# Antibody Fv design against a DUF3349 domain-containing protein

The target was a DUF3349 domain-containing protein from Actinomycetes. Its site lay mainly along a helix near the C-terminus.

Target sequence: MPTVPALEPQWLRETLAQVRAAYPGGIPDGDLDVVLAALWEGCSDRNFALVVETLTGVDRHVAYGVHVVAAARTASRERQRVAWVHAALAEHGWDPDAP

Starting Fv, heavy chain (HC) and light chain (LC): VH: QVQLVQSGAEVRKPGASVKVSCKASGDTLSHIIISWVRQAPGQGLEWMGSIVVKYGIPAYAQKFQGRVTITADESTSTAYMELSSLRSEDTAIYYCARVAPSTKSMDSWGKGTLVTVSS VL: DIQMTQSPSTLSASIGDRVTITCRASEGISNDLAWYQQKPGKAPKLLIYKASTLQSGAPSRFSGSGSGTDFTLTISSLQPDDFATYYCQQGRTIPLTFGGGTKLEIK

Predicted complex (target, then binder):
Amino acid sequence: MPTVPALEPQWLRETLAQVRAAYPGGIPDGDLDVVLAALWEGCSDRNFALVVETLTGVDRHVAYGVHVVAAARTASRERQRVAWVHAALAEHGWDPDAP
Amino acid sequence: QVQLVQSGAEVRKPGASVKVSCKASGDTLSHIIISWVRQAPGQGLEWMGSIVVKYGIPAYAQKFQGRVTITADESTSTAYMELSSLRSEDTAIYYCARVAPSTKSMDSWGKGTLVTVSS
Amino acid sequence: DIQMTQSPSTLSASIGDRVTITCRASEGISNDLAWYQQKPGKAPKLLIYKASTLQSGAPSRFSGSGSGTDFTLTISSLQPDDFATYYCQQGRTIPLTFGGGTKLEIK
């Protein structure tokens, strides 16, 4: 069978574009955990694992088993920082409640 | 553009509390972040804290932790700052400002609320 | 907390002068620095954000430079409207912090 290039879903492309717009110089050192926590709050664990894989290169199955737990812990412990990340993403069109 | 309207001047005795309001209006009010900054007579600017209005989640400067309470009403786009156990040194102008979330710069300011604490 | 140190605290200058004001952060803040102008009896006004980006409506004679810990605000040719107090503010970490201010006075 001929190889067909993998296509990223439109929601993933849009999400990553919004992250890049909020952090045009890249996510600052030490802020990746709160950015992932904010994204985790806005998507399913499966979709979050895809986001982690695309942003970091970590295999999505490892992300599902490890990064989901870490994101949930960070969201609980870093509520102020995560709220500011949500505000920055929302400034660039992020809406986790959109259909 | 965001406009911020603050409540009027207040006079209090030492030991009392004061609550100042800041109502936002204009475009793009979702996830608005309001900071409170005070300035004593002849002194510099001092950040007190902030709130992300949509979530009601405040952050405070350590100096004010325990005496300041910052709250918000999302339905009216209004933030509140309450300072308790007032002392004469708390006499100042209290500003609210909209913080741009990505840059953390304060790009729109209220006109300030004078709080005078005197016996 | 990140401490912001401004210098000088007071600066005397004449109309037409080139003026520089400096701000130093106690640790690296990349380009997360804002400059504000404040006139007596008025709220501060944002001039520059992200160290060097001029706020809409601010006069082009204002410019900012620097990254990391050392930053400058420059007024290329001082005008009468520019006599005010100037503050820097870091936006890298919460709590947000201001410099102590630089009062620019007419010589």

Numbering is sequential along each chain, and residues without an HC or LC label are the target's. The starting Fv, the first lead, sat on the helix between Arg79 and Glu91. All structures and effects on binding were computed rather than measured.

1. In the first round, HC Ile57Leu, HC Ser102Thr and LC Thr93Asn were predicted to help binding. In CDR-H2, HC Leu57 kept against Arg79 and Gln80 but left Ala83, and HC Tyr55 gained a hydrogen bond to His86. In CDR-H3, HC residue 102 traded a hydrogen bond to Glu91 for packing on Tyr23. LC residue 93 had no stable contact in either form. All three were carried forward, their separate contributions unknown.

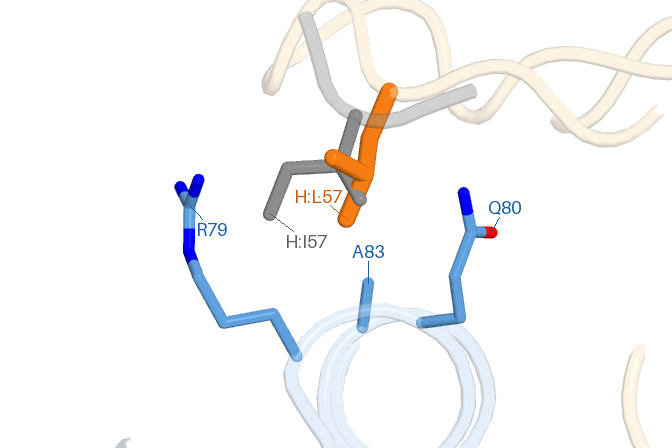
HC Ile57Leu beside Arg79, Gln80 and Ala83, with the old side chain gray, the new one orange and target residues blue. Only one of the repeated predictions is pictured each time, with dashes for its possible hydrogen bonds; the text counts only contacts that most of the models share.

2. HC Tyr55Met, HC Leu57Ile and HC Lys104Glu were expected to weaken binding greatly. The variant could not be placed reliably on the target. It lacked the ring that had met Ala83 and His86, and reversed the charge of a side chain lying on Trp84, but no single cause could be identified.

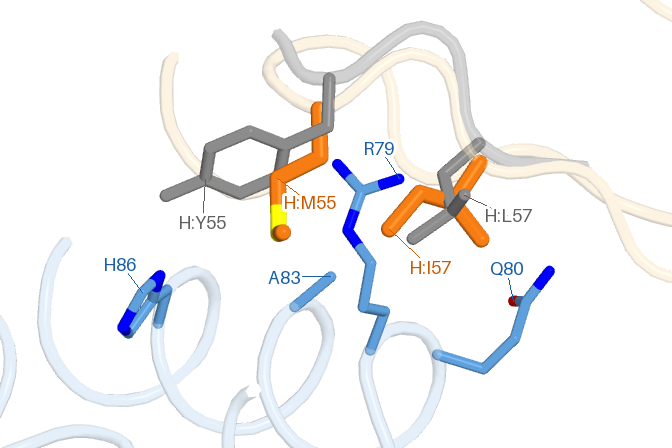
HC Tyr55Met and HC Leu57Ile, laid onto the earlier design's pose, with Arg79, Gln80, Ala83 and His86.

3. Computationally, the Fv carrying HC Ser50Met, HC Tyr55His and HC Thr102Ile bound far less favorably than the current lead. Its position on the target was uncertain. HC Ser50 had only grazed Trp84, while the other two had packed on Ala83, His86 and Tyr23. Crowding from methionine, a shorter ring or the lost hydroxyls could each have contributed.

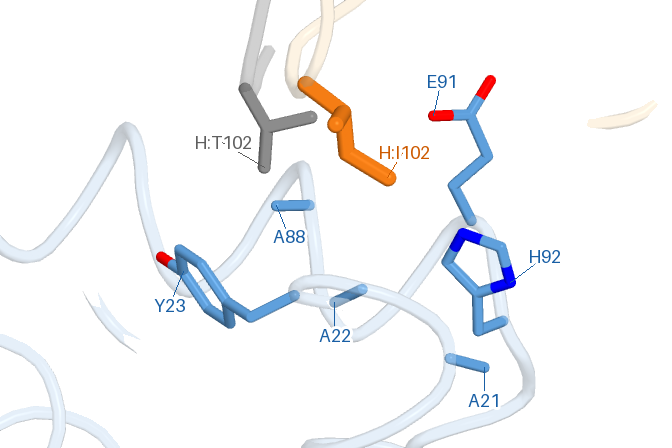
HC Thr102Ile with Ala21, Ala22, Tyr23, Ala88, Glu91 and His92.

4. The HC Ile33Glu variant was predicted to lose much of its affinity. In CDR-H1, the isoleucine had rested on Trp84 and Ala87, and with glutamate no dependable binding mode emerged. Burying a carboxylate against this nonpolar patch was probably too costly.

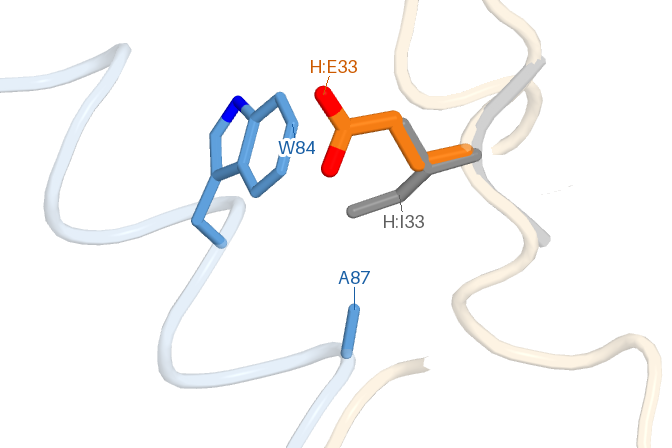
HC Ile33Glu, laid onto the earlier design's pose, with Trp84 and Ala87.

5. With HC Tyr55Glu, HC Val99Pro and LC Ile94Asn, predicted binding was about unchanged. HC Glu55 gave up His86 but kept Ala83 and formed a salt bridge with Arg79, while HC Leu57 gained a backbone hydrogen bond to Gln80. HC Pro99 packed on Trp84 as valine had, whereas LC Asn94 lost that contact. Gains and losses may have cancelled, and the current lead stayed.

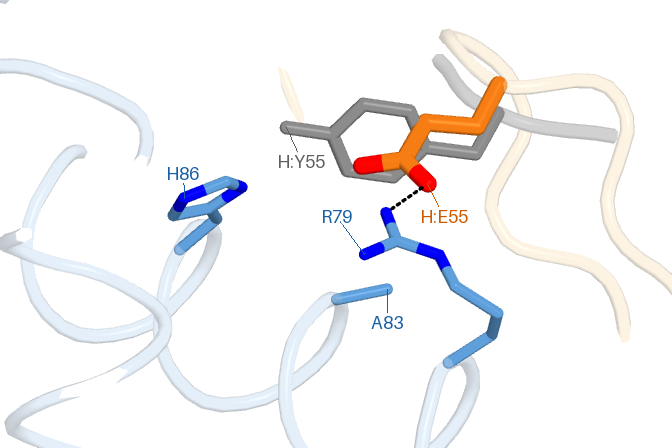
HC Tyr55Glu with Arg79, Ala83 and His86.

6. The variant with HC His31Tyr and LC Pro95Phe, modelled in complex, was seemingly a stronger binder. HC Tyr31 kept the histidine's contacts with His86, Ala87 and Ala90, and its larger ring also reached Trp94. LC residue 95 stayed off the target, but HC Ser50 and HC Val52 now packed on Trp84, and LC Ile94 on Gln80. Either the added aromatic surface or an indirect effect of the phenylalanine could have helped. Both mutations were kept.

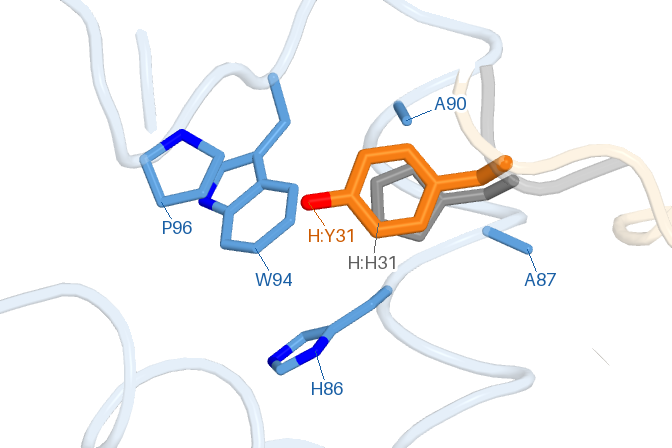
HC His31Tyr with His86, Ala87, Ala90, Trp94 and Pro96.

7. The LC Asp32Tyr change helped predicted binding and joined the current lead. The aspartate in CDR-L1 had made no lasting contact, whereas tyrosine packed on Pro28, a common pairing of ring with proline. LC Arg92 in CDR-L3 also engaged, packing on Pro28, hydrogen bonding to the Asp29 backbone and forming a salt bridge with Asp31. Removing a negative charge near this acidic stretch may have helped as well.

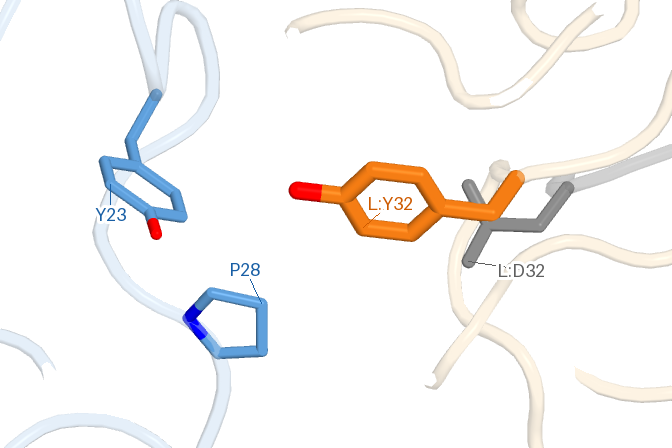
LC Asp32Tyr with Tyr23 and Pro28.

8. HC Tyr31Gly, HC Val52Ile and HC Leu57Ile were expected to weaken binding sharply. Glycine only brushed Ala87, where tyrosine had stretched from His86 to Trp94. HC Ile52 kept Ala83 and Trp84, HC Ile57 held Gln80 but lost Arg79, and HC Tyr55 lost its hydrogen bond to His86. The missing ring was a plausible cause, though it was not tested alone.

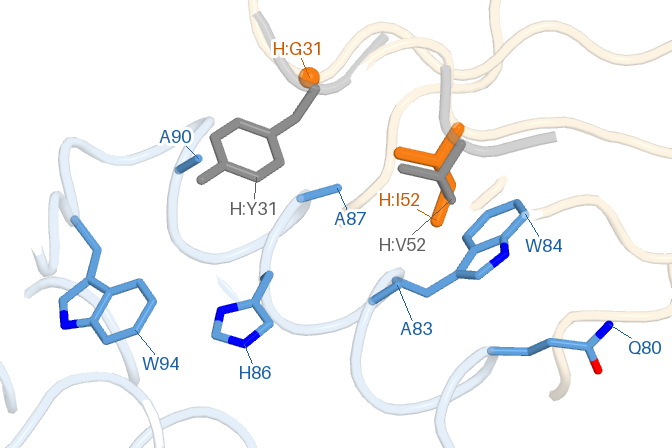
HC Tyr31Gly and HC Val52Ile with Gln80, Ala83, Trp84, His86, Ala87, Ala90 and Trp94.

9. Computationally, the Fv carrying HC Lys104Arg bound less favorably than the current lead. Arginine stayed on Trp84 and added a salt bridge with Asp31. However, LC Arg92 came off Pro28, and HC Thr102 lost a backbone hydrogen bond it had by then formed with Glu91. The bulkier group may have disturbed more than its new ion pair repaid.

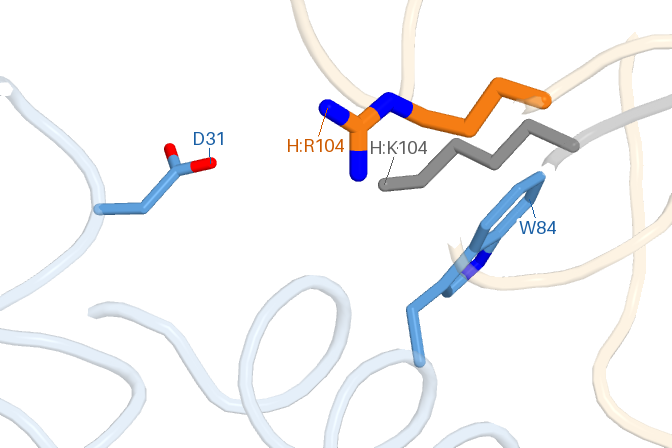
HC Lys104Arg with Asp31 and Trp84.

10. The variant with LC Arg92Val and LC Ile94Val was predicted to lose affinity. LC Val92, short and uncharged, made none of the arginine's contacts with Pro28, Asp29 and Asp31. LC Val94 still met Gln80, Arg81 and Trp84, but HC Ser50 and HC Val52 slipped off Trp84. HC Thr102 gained Ala88 and lost its backbone bond to Glu91. Losing the arginine was the likelier cause, though the two were not separated.

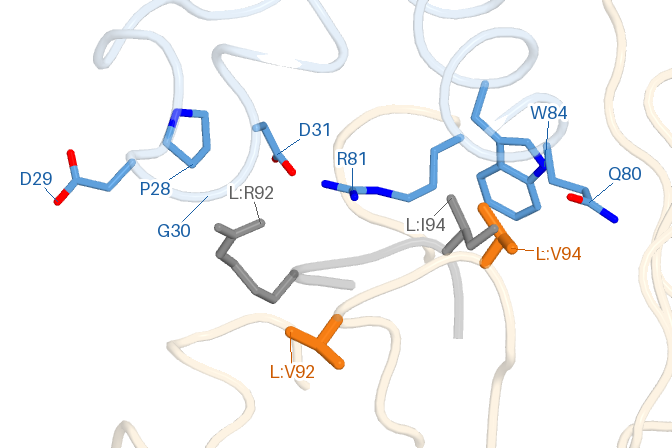
LC Ile94Val and LC Arg92Val with Pro28, Asp29, Gly30, Asp31, Gln80, Arg81 and Trp84.

11. With HC Leu57Ile and HC Thr102Leu, predicted binding was severely compromised. HC residue 57 kept Arg79 and Gln80. HC Thr102 had packed on Ala22 and hydrogen bonded to Glu91 and His92; leucine packed on Ala22, Ala88 and His92 but made none of those bonds. LC Arg92 also left Pro28. This suggested a need for a small polar residue at HC 102, although the accompanying isoleucine may have shared the blame.

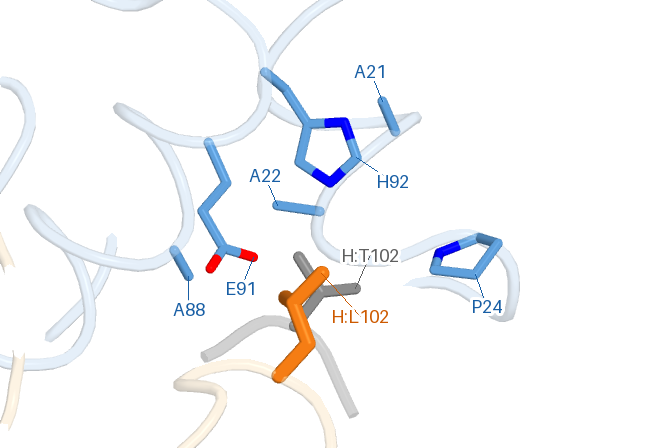
HC Thr102Leu with Ala21, Ala22, Pro24, Ala88, Glu91 and His92.

12. The HC Tyr55Arg variant appeared in the model to be a weaker binder. Arginine preserved the packing on Ala83 and His86 and the hydrogen bond to His86, and added a salt bridge with Glu41. Elsewhere, HC Tyr31 lost Trp94 and LC Arg92 lost Pro28. The local contacts did not explain the decline, which may have reflected a shift of the whole Fv.

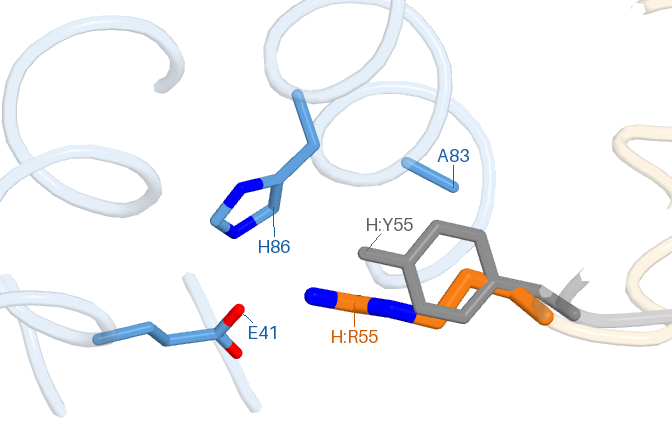
HC Tyr55Arg with Glu41, Ala83 and His86.

13. The LC Tyr32Phe change hurt predicted binding. The ring still lay on Pro28, but HC Thr102 lost its hydrogen bonds to Glu91 and His92. The tyrosine hydroxyl had no evident target partner, so its role was unclear and possibly indirect.

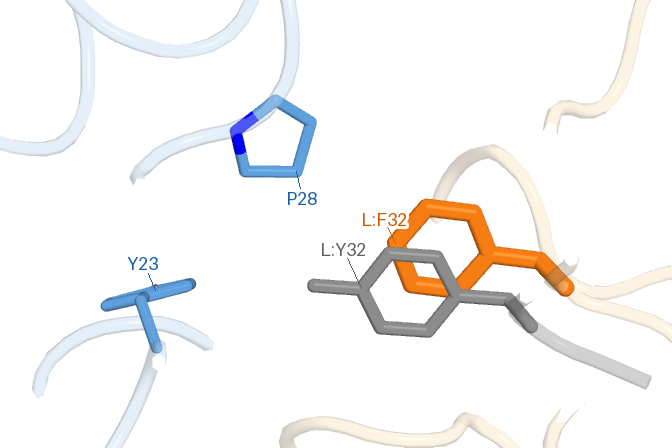
LC Tyr32Phe with Tyr23 and Pro28.

14. HC Tyr55Val was expected to weaken binding greatly. Valine kept Ala83 but neither packed on nor hydrogen bonded to His86. It was probably too short to reach, and unlike the glutamate of round 5 it offered no salt bridge in exchange.

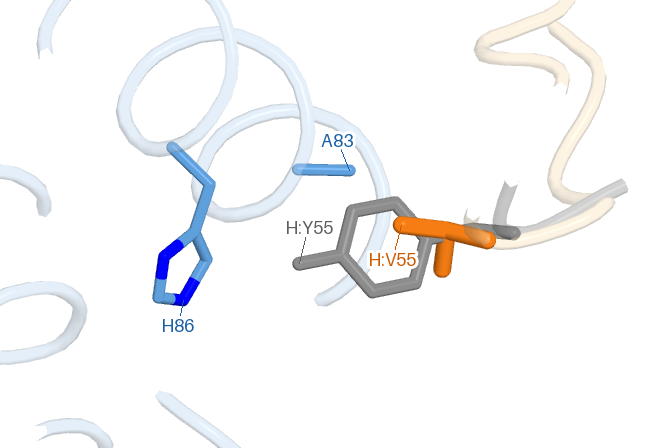
HC Tyr55Val with Ala83 and His86.

15. Computationally, the Fv carrying LC Arg92Lys bound less well than the current lead. Lysine kept the charge but held none of Pro28, Asp29 or Asp31, and HC Thr102 lost its hydrogen bonds to Glu91 and His92. Arginine's flat guanidinium group, able to pack and donate several hydrogen bonds at once, seemed to matter beyond charge alone.

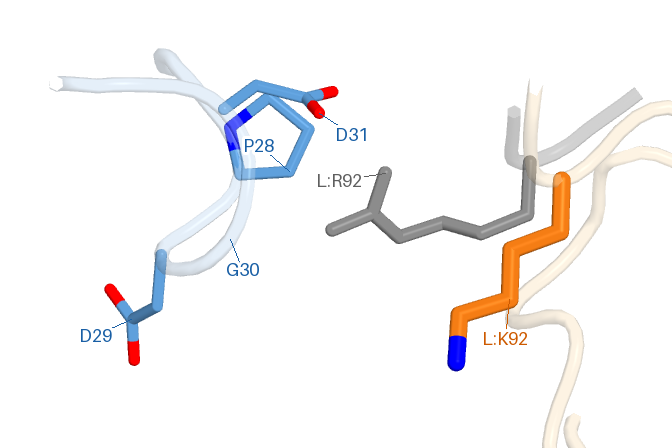
LC Arg92Lys with Pro28, Asp29, Gly30 and Asp31.

The best design came from round 7 and carried HC His31Tyr, Ile57Leu and Ser102Thr with LC Asp32Tyr, Thr93Asn and Pro95Phe. It was predicted to bind far better than the starting Fv, with a confidently modelled interface.

Final sequence: VH: QVQLVQSGAEVRKPGASVKVSCKASGDTLSYIIISWVRQAPGQGLEWMGSIVVKYGLPAYAQKFQGRVTITADESTSTAYMELSSLRSEDTAIYYCARVAPTTKSMDSWGKGTLVTVSS VL: DIQMTQSPSTLSASIGDRVTITCRASEGISNYLAWYQQKPGKAPKLLIYKASTLQSGAPSRFSGSGSGTDFTLTISSLQPDDFATYYCQQGRNIFLTFGGGTKLEIK

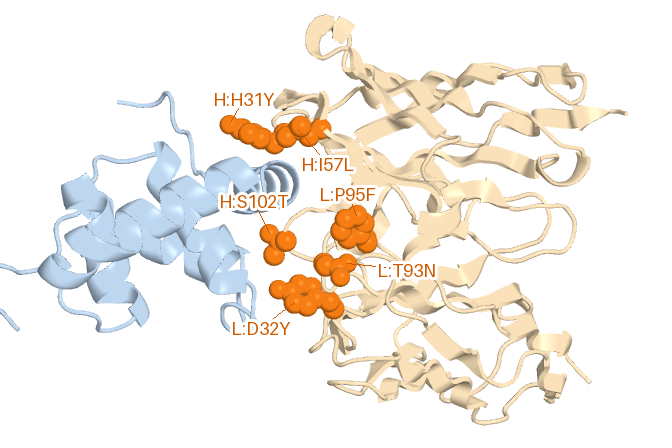
The final complex, with the target pale blue, the binder pale orange and side chains that differ from the start as orange spheres.

Overall, the predictions favored nonpolar cover for the helix face at Ala83, Trp84 and Ala87, supplied by HC Ile33, Val52, Val99 and Pro101 and LC Ile94. Around it, they favored tyrosines at HC 31 and HC 55, reaching Trp94 and His86 respectively. Glu91 was met by a salt bridge from HC Arg98 and hydrogen bonds from HC Thr102, while the stretch from Pro28 to Asp31 suited LC Tyr32 and LC Arg92. Leucine at HC 57 and the small hydroxyl side chain at HC 102 were supported only by combined mutations.

The predictions argued against an acid at HC 33, a short nonpolar residue at HC 55, and even conservative swaps at LC 32, LC 92 and HC 104. They did not favor adding a salt bridge at the cost of contacts elsewhere.